The target is a bacterial acylphosphatase: MHDHFPAETQHIARRAWRVRGRVQGVGFRAFVQRHGRALGLVGWAQNLPDGSVEVVAEGAPETLALLRDYLQQGPRWAVVTAVEEIPPPADLGHARHDFVIR

The starting nanobody, numbered sequentially along its chain: QVQLQESGGGLVQAGGSLRLSCAASGFTFSRYVMGWYRQAPGKEREFVAWISFTGSTRYADSVKGRFTISRDNAKNTVYLQMNSLKPEDTAVYYCARLDIELLDRPSYWGQGTQVTVSS

Modelled complex:
Amino acid sequence: MHDHFPAETQHIARRAWRVRGRVQGVGFRAFVQRHGRALGLVGWAQNLPDGSVEVVAEGAPETLALLRDYLQQGPRWAVVTAVEEIPPPADLGHARHDFVIR
Amino acid sequence: QVQLQESGGGLVQAGGSLRLSCAASGFTFSRYVMGWYRQAPGKEREFVAWISFTGSTRYADSVKGRFTISRDNAKNTVYLQMNSLKPEDTAVYYCARLDIELLDRPSYWGQGTQVTVSS
């Protein structure tokens, strides 16, 4: 469904980002979930207490690169000022099977 | 109305080069992933390359190292530089706008430009 590029050897990576700006209360997590699901990624988007959004995603490296590009864009009312890559968690827990909002 | 117009095709000897261009209009070009596909006679249309709105690229294995996709957002144009051409590259080449939900089957195509590589 999401594999635009028929599989050769599929490589799976996990990446995480902290997204800064006017990114809470503007539909950012829903935007990330929709794009993550469409790209066949699993993981989550979560509001952090400092006003940023944490995004964790796992899947094909090229689709992770596309997701990062969409994080820089954000939804209509967002103003993204930074997308910082951060260390991903060692385990996705219950998010191994879907892209969820936390 | 989305419009994609390819140009730059033609007849070339094996080992030669061509540069294809695709002029885009009717949408905010800088917000979309753009791609190239090709269709040889009697075959299905196949993926060649895409380029994201920030410059990330991907290529079909058959063209890696020989073809380069690029874009100029100021000119609303995407390019395909094709080097070291082989007879098996003979096809109609199509510019495409890729929507995230339809990455395997873009909804918008150009008219195509013929590339013929003679041995």

All structures and binding outcomes here are computed predictions, with no measurements behind them.

Asp104→Leu is predicted to be favorable for binding. The starting nanobody has no reliable docked position, whereas the mutant settles with CDR3 Leu104 against target Phe5 and Leu66. These nonpolar neighbors probably suit leucine better than a carboxylate, which is costly to bury. The mutant becomes the parent, the best design so far and the base for further substitutions.

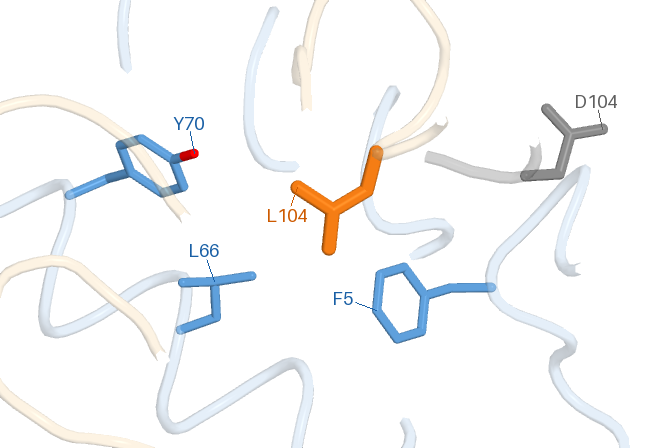
Asp104→Leu near target Phe5, Leu66 and Tyr70, with the old binder overlaid on the new pose, the old side chain gray, the new one orange and target residues blue. Only one of the repeated predictions is pictured each time, with dashes for its possible hydrogen bonds; only those that persist from model to model count as bonds in the text.

Ile100→Trp may render the binder far less potent than the parent in predicted binding. Ile100 in CDR3 nestles among target His35, Ala38, Leu39 and Tyr70, and with tryptophan the complex cannot be placed confidently. The indole is likely too bulky for this cluster of helical residues. Ile100 stays.

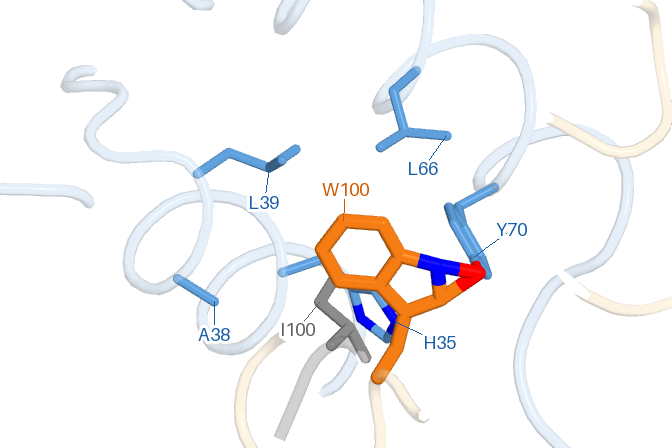
Ile100→Trp among target His35, Ala38, Leu39 and Tyr70.

Summary for Arg105→Tyr: a predicted setback. Arg105 in CDR3 hydrogen-bonds to the backbone of target Asp3, while the mutant has no well-defined binding mode. A rigid ring may be unable to stand in for arginine's long, flexible hydrogen-bond donor, and the substitution is dropped.

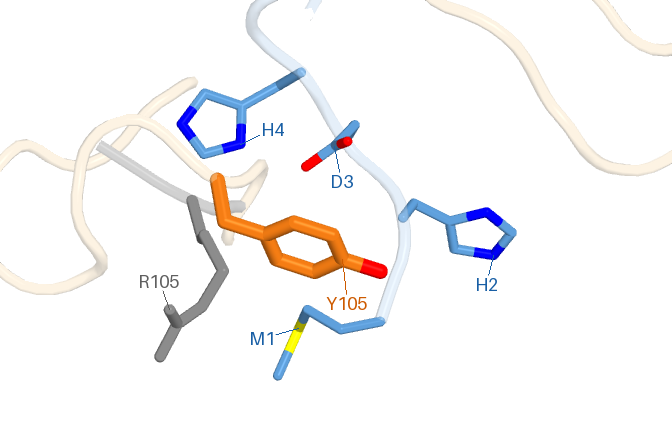
Arg105→Tyr beside target Met1, His2, Asp3 and His4.

Arg31→Leu is computed to be unfavorable for binding. Arg31 in CDR1 lies against target Gln73, which leucine only grazes. The shorter, nonpolar side chain seems a poorer partner for this polar residue. The parent keeps Arg31.

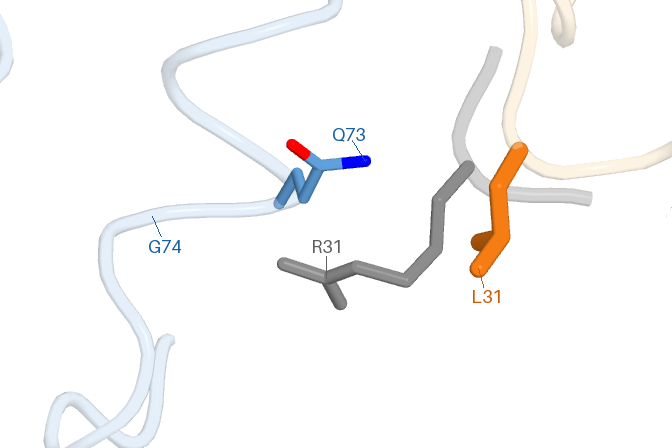
Arg31→Leu beside target Gln73 and Gly74.

Arg58→Leu is expected to make the binder less potent than the parent at binding the target. Arg58 in CDR2 rests on target Glu62, and the mutant no longer docks convincingly. A branched hydrocarbon is plausibly a poor neighbor for that carboxylate. The parent is unchanged.

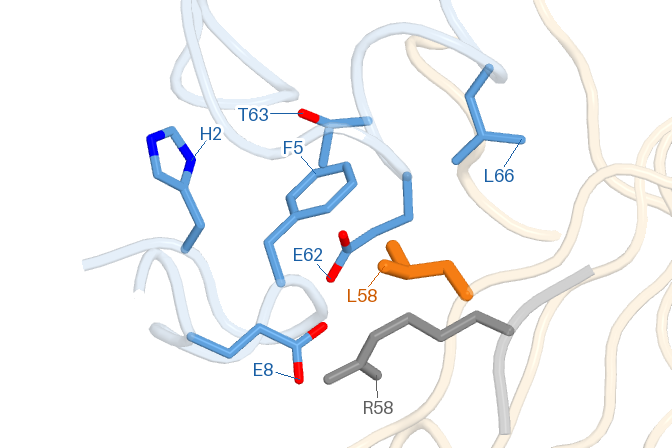
Arg58→Leu with target Phe5, Glu8, Glu62 and Leu66.

Summary for Phe53→Tyr + Leu104→Phe: a large predicted setback. In the parent, CDR2 Phe53 contacts target Asp69, Tyr70 and Gln73, and CDR3 Leu104 contacts target Phe5 and Leu66. The double mutant yields no trustworthy pose and is discarded. The added hydroxyl at 53, the larger ring at 104 or both could be responsible.

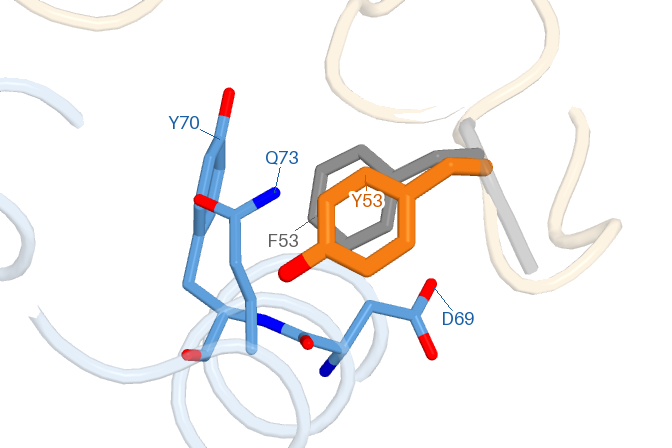
Phe53→Tyr, overlaid on the parent's pose, with target Asp69, Tyr70 and Gln73.

Leu102→Lys is predicted to be unfavorable for binding. Neither side chain at this CDR3 position touches the target consistently, so the contacts do not explain the result. Leu102 is retained.

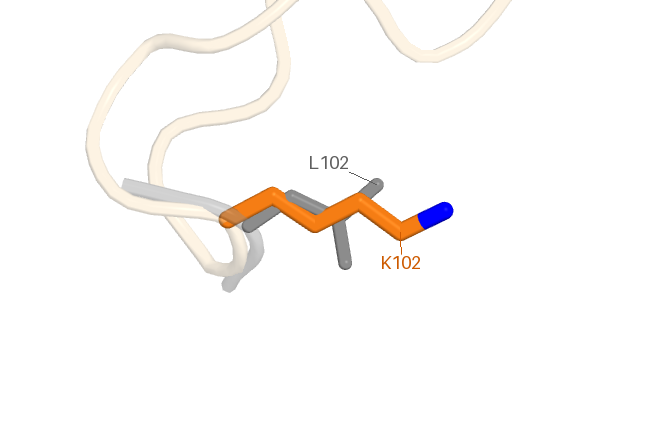
Leu102→Lys, with no target residue near enough to draw.

Ile100→Val may leave the binder about as potent as the parent in modelled binding. Valine keeps target His35, Leu39 and Tyr70 but loses Ala38, and binder Glu101 gains a salt bridge to target Arg34. A β-branched side chain one carbon smaller apparently does most of the same work, and the new ion pair may offset the rest. With no clear gain, isoleucine stays.

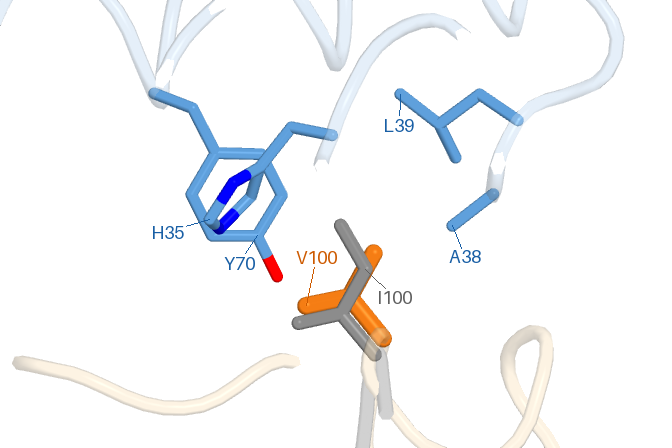
Ile100→Val among target His35, Ala38, Leu39 and Tyr70.

Summary for Arg58→Ala + Leu103→Gly: a predicted improvement. Ala58 in CDR2 still meets target Glu62, as arginine does. In CDR3, Leu103 sits on target Ala38, while glycine merely brushes that residue and target Phe5. Trimming the side chains may ease the approach, or glycine may relax the loop, but the contacts show no obvious gain and neither substitution can be credited alone. Both pass into the new parent.

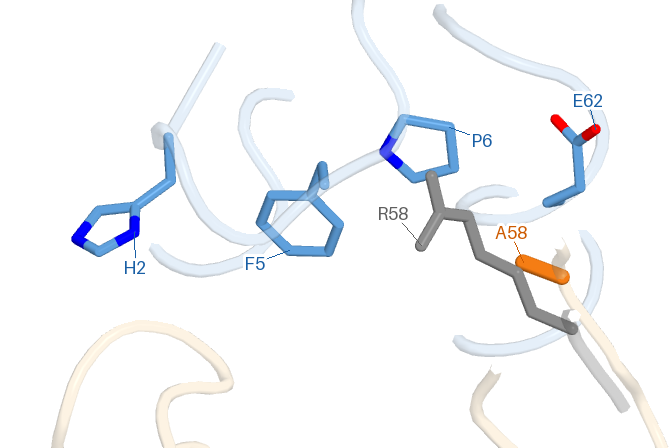
Arg58→Ala with target His2, Phe5, Pro6 and Glu62.

Ser52→Arg is computed to be strongly unfavorable for binding. Ser52 in CDR2 hydrogen-bonds to target Asp69, and the mutant cannot be docked with confidence. Although arginine complements aspartate in charge, it probably lacks room where the small hydroxyl fits. Ser52 stays.

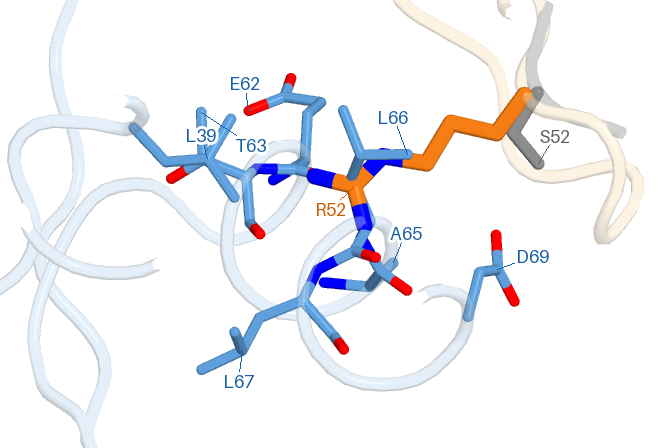
Ser52→Arg, overlaid on the parent's pose, with target Glu62, Ala65, Leu66 and Asp69.

Ile100→Leu + Leu104→Tyr is expected to render the binder far less potent than the parent. Of isoleucine's four target partners, Leu100 keeps only His35. Tyr104 retains target Phe5, gives up Leu66, reaches Ala38, Leu39 and Tyr70, and hydrogen-bonds to His35. Binder Trp50 and Lys64 also pick up target Phe5 and Glu8, respectively. Tyrosine thus appears to take over much of isoleucine's site, perhaps filling it less well, though the two substitutions are not separated. Neither is kept.

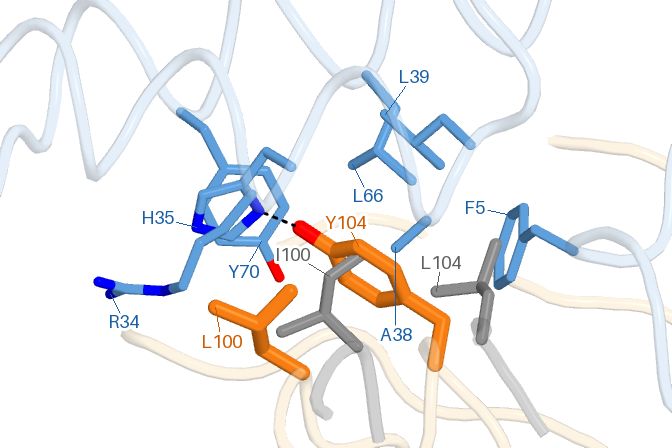
Ile100→Leu + Leu104→Tyr with target Phe5, His35, Ala38, Leu39, Leu66 and Tyr70.

Summary for Phe53→Trp: a predicted improvement. Both rings lie against target Asp69 and Tyr70, so this CDR2 residue keeps the same partners. The broader indole may cover them more fully. Trp53 is carried forward.

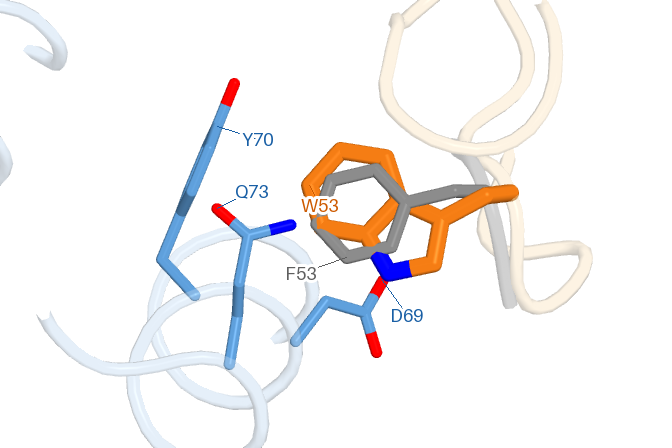
Phe53→Trp beside target Asp69, Tyr70 and Gln73.

Ala58→Val is predicted to be strongly unfavorable for binding. Valine keeps target Glu62 and adds Pro6, but binder Trp50 loses its own contact with Glu62. Taken with the leucine mutant, this suggests that branched nonpolar side chains at 58 disturb the local fit. The parent keeps alanine.

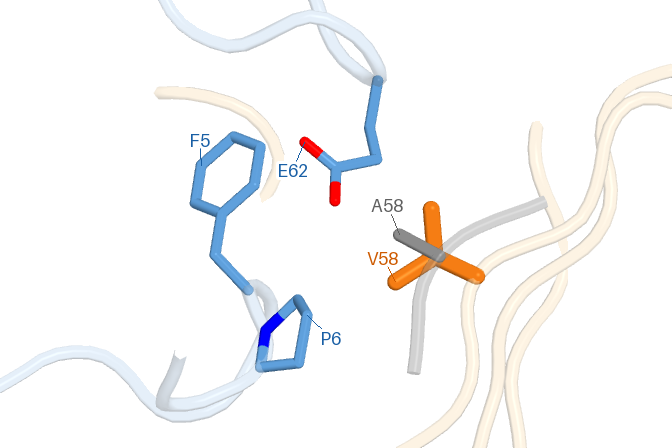
Ala58→Val with target Phe5, Pro6 and Glu62.

Thr54→Arg may render the binder more potent than the parent in predicted binding. Thr54 in CDR2 touches and hydrogen-bonds to target Asp69. Arginine stays against that residue, forms a salt bridge with it and extends to target Gln72. The pose also shifts, bringing binder Ser56 onto target Ala65 and taking binder Arg105 off target His4. A long cationic side chain plausibly suits this acidic spot, though the repositioning may contribute. This mutant becomes the parent.

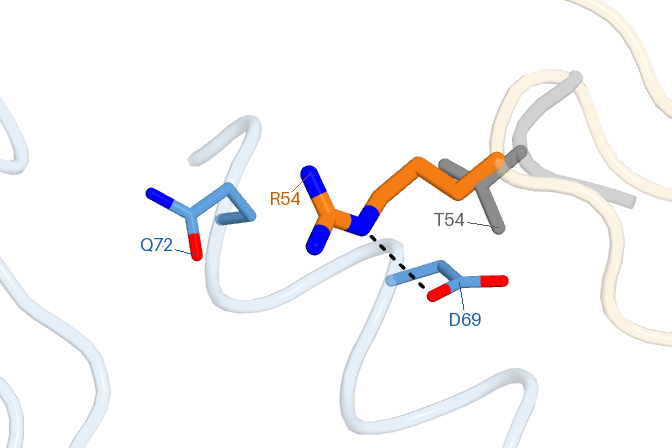
Thr54→Arg beside target Asp69 and Gln72.

Summary for Ile100→Trp in this parent: a predicted setback. Tryptophan keeps target His35, Ala38 and Tyr70 but trades Leu39 for Arg34. The binder moves, and its Asp61 comes up against the like-charged target Glu8. As before, the ring seems too large for isoleucine's place, and charge repulsion may add to the cost. Ile100 stays.

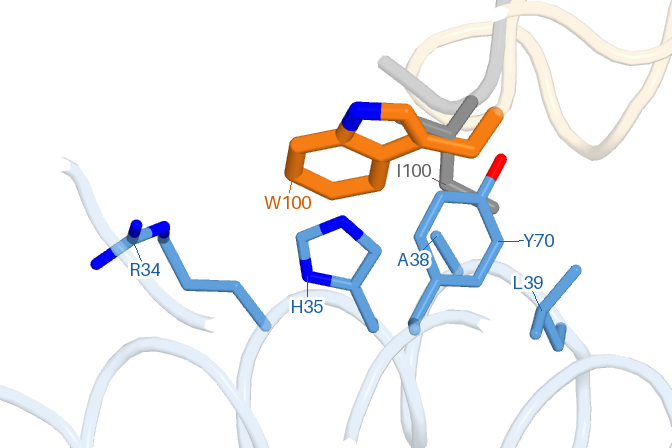
Ile100→Trp with target Arg34, His35, Ala38, Leu39 and Tyr70.

Arg54→Lys is computed to be roughly neutral for binding. Lysine still touches target Asp69 but lacks both the salt bridge and the contact with target Gln72. Those two interactions therefore seem dispensable, and the length and positive charge common to both side chains may matter more. Arg54 is retained.

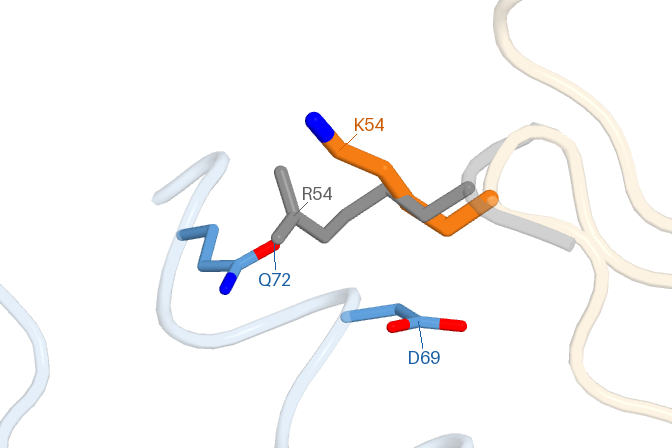
Arg54→Lys beside target Asp69 and Gln72.

The best design of the series carries Phe53→Trp + Thr54→Arg + Arg58→Ala + Leu103→Gly + Asp104→Leu. It has a confidently modelled interface and is predicted to bind far better than the starting nanobody.

Its sequence: QVQLQESGGGLVQAGGSLRLSCAASGFTFSRYVMGWYRQAPGKEREFVAWISWRGSTAYADSVKGRFTISRDNAKNTVYLQMNSLKPEDTAVYYCARLDIELGLRPSYWGQGTQVTVSS

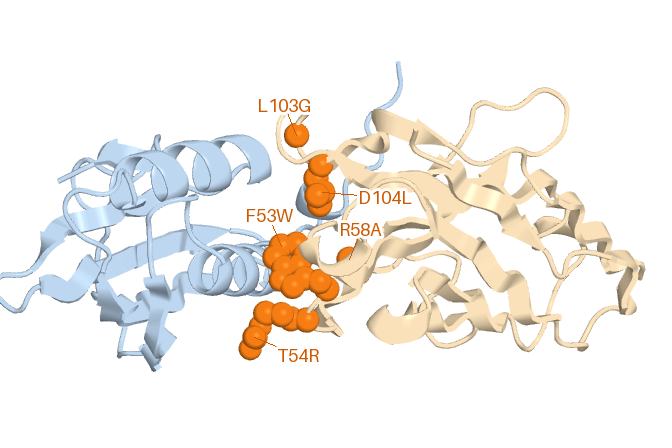
The whole final complex, with the target pale blue, the binder pale orange and the side chains that differ from the start as orange spheres.

Against this target, the predictions favor medium-sized aliphatic side chains at two CDR3 positions. Binder Ile100 sits among target His35, Ala38, Leu39 and Tyr70, with valine about as good, and binder Leu104 meets target Leu39 and Leu66 in the final model.

In CDR2 they favor a group built around target Asp69: a small hydrogen-bonding serine at 52, tryptophan at 53 that also covers target Tyr70 and Gln73, and arginine or lysine at 54. Binder Ser56 adds another hydrogen bond to the same aspartate. Alanine suits position 58, beside target Glu62, though its gain is seen only together with binder Gly103. Binder Arg31 is worth keeping against target Gln73. Binder Val33, Phe47 and Trp50 complete the interface but are not varied here.

The predictions disfavor aspartate at binder position 104, tryptophan at 100, arginine at 52 and branched nonpolar residues at 58. Leucine at 31, lysine at 102 and tyrosine at 105 also fare worse. Aromatic residues at 104 are suspect, although they appear only in double mutants.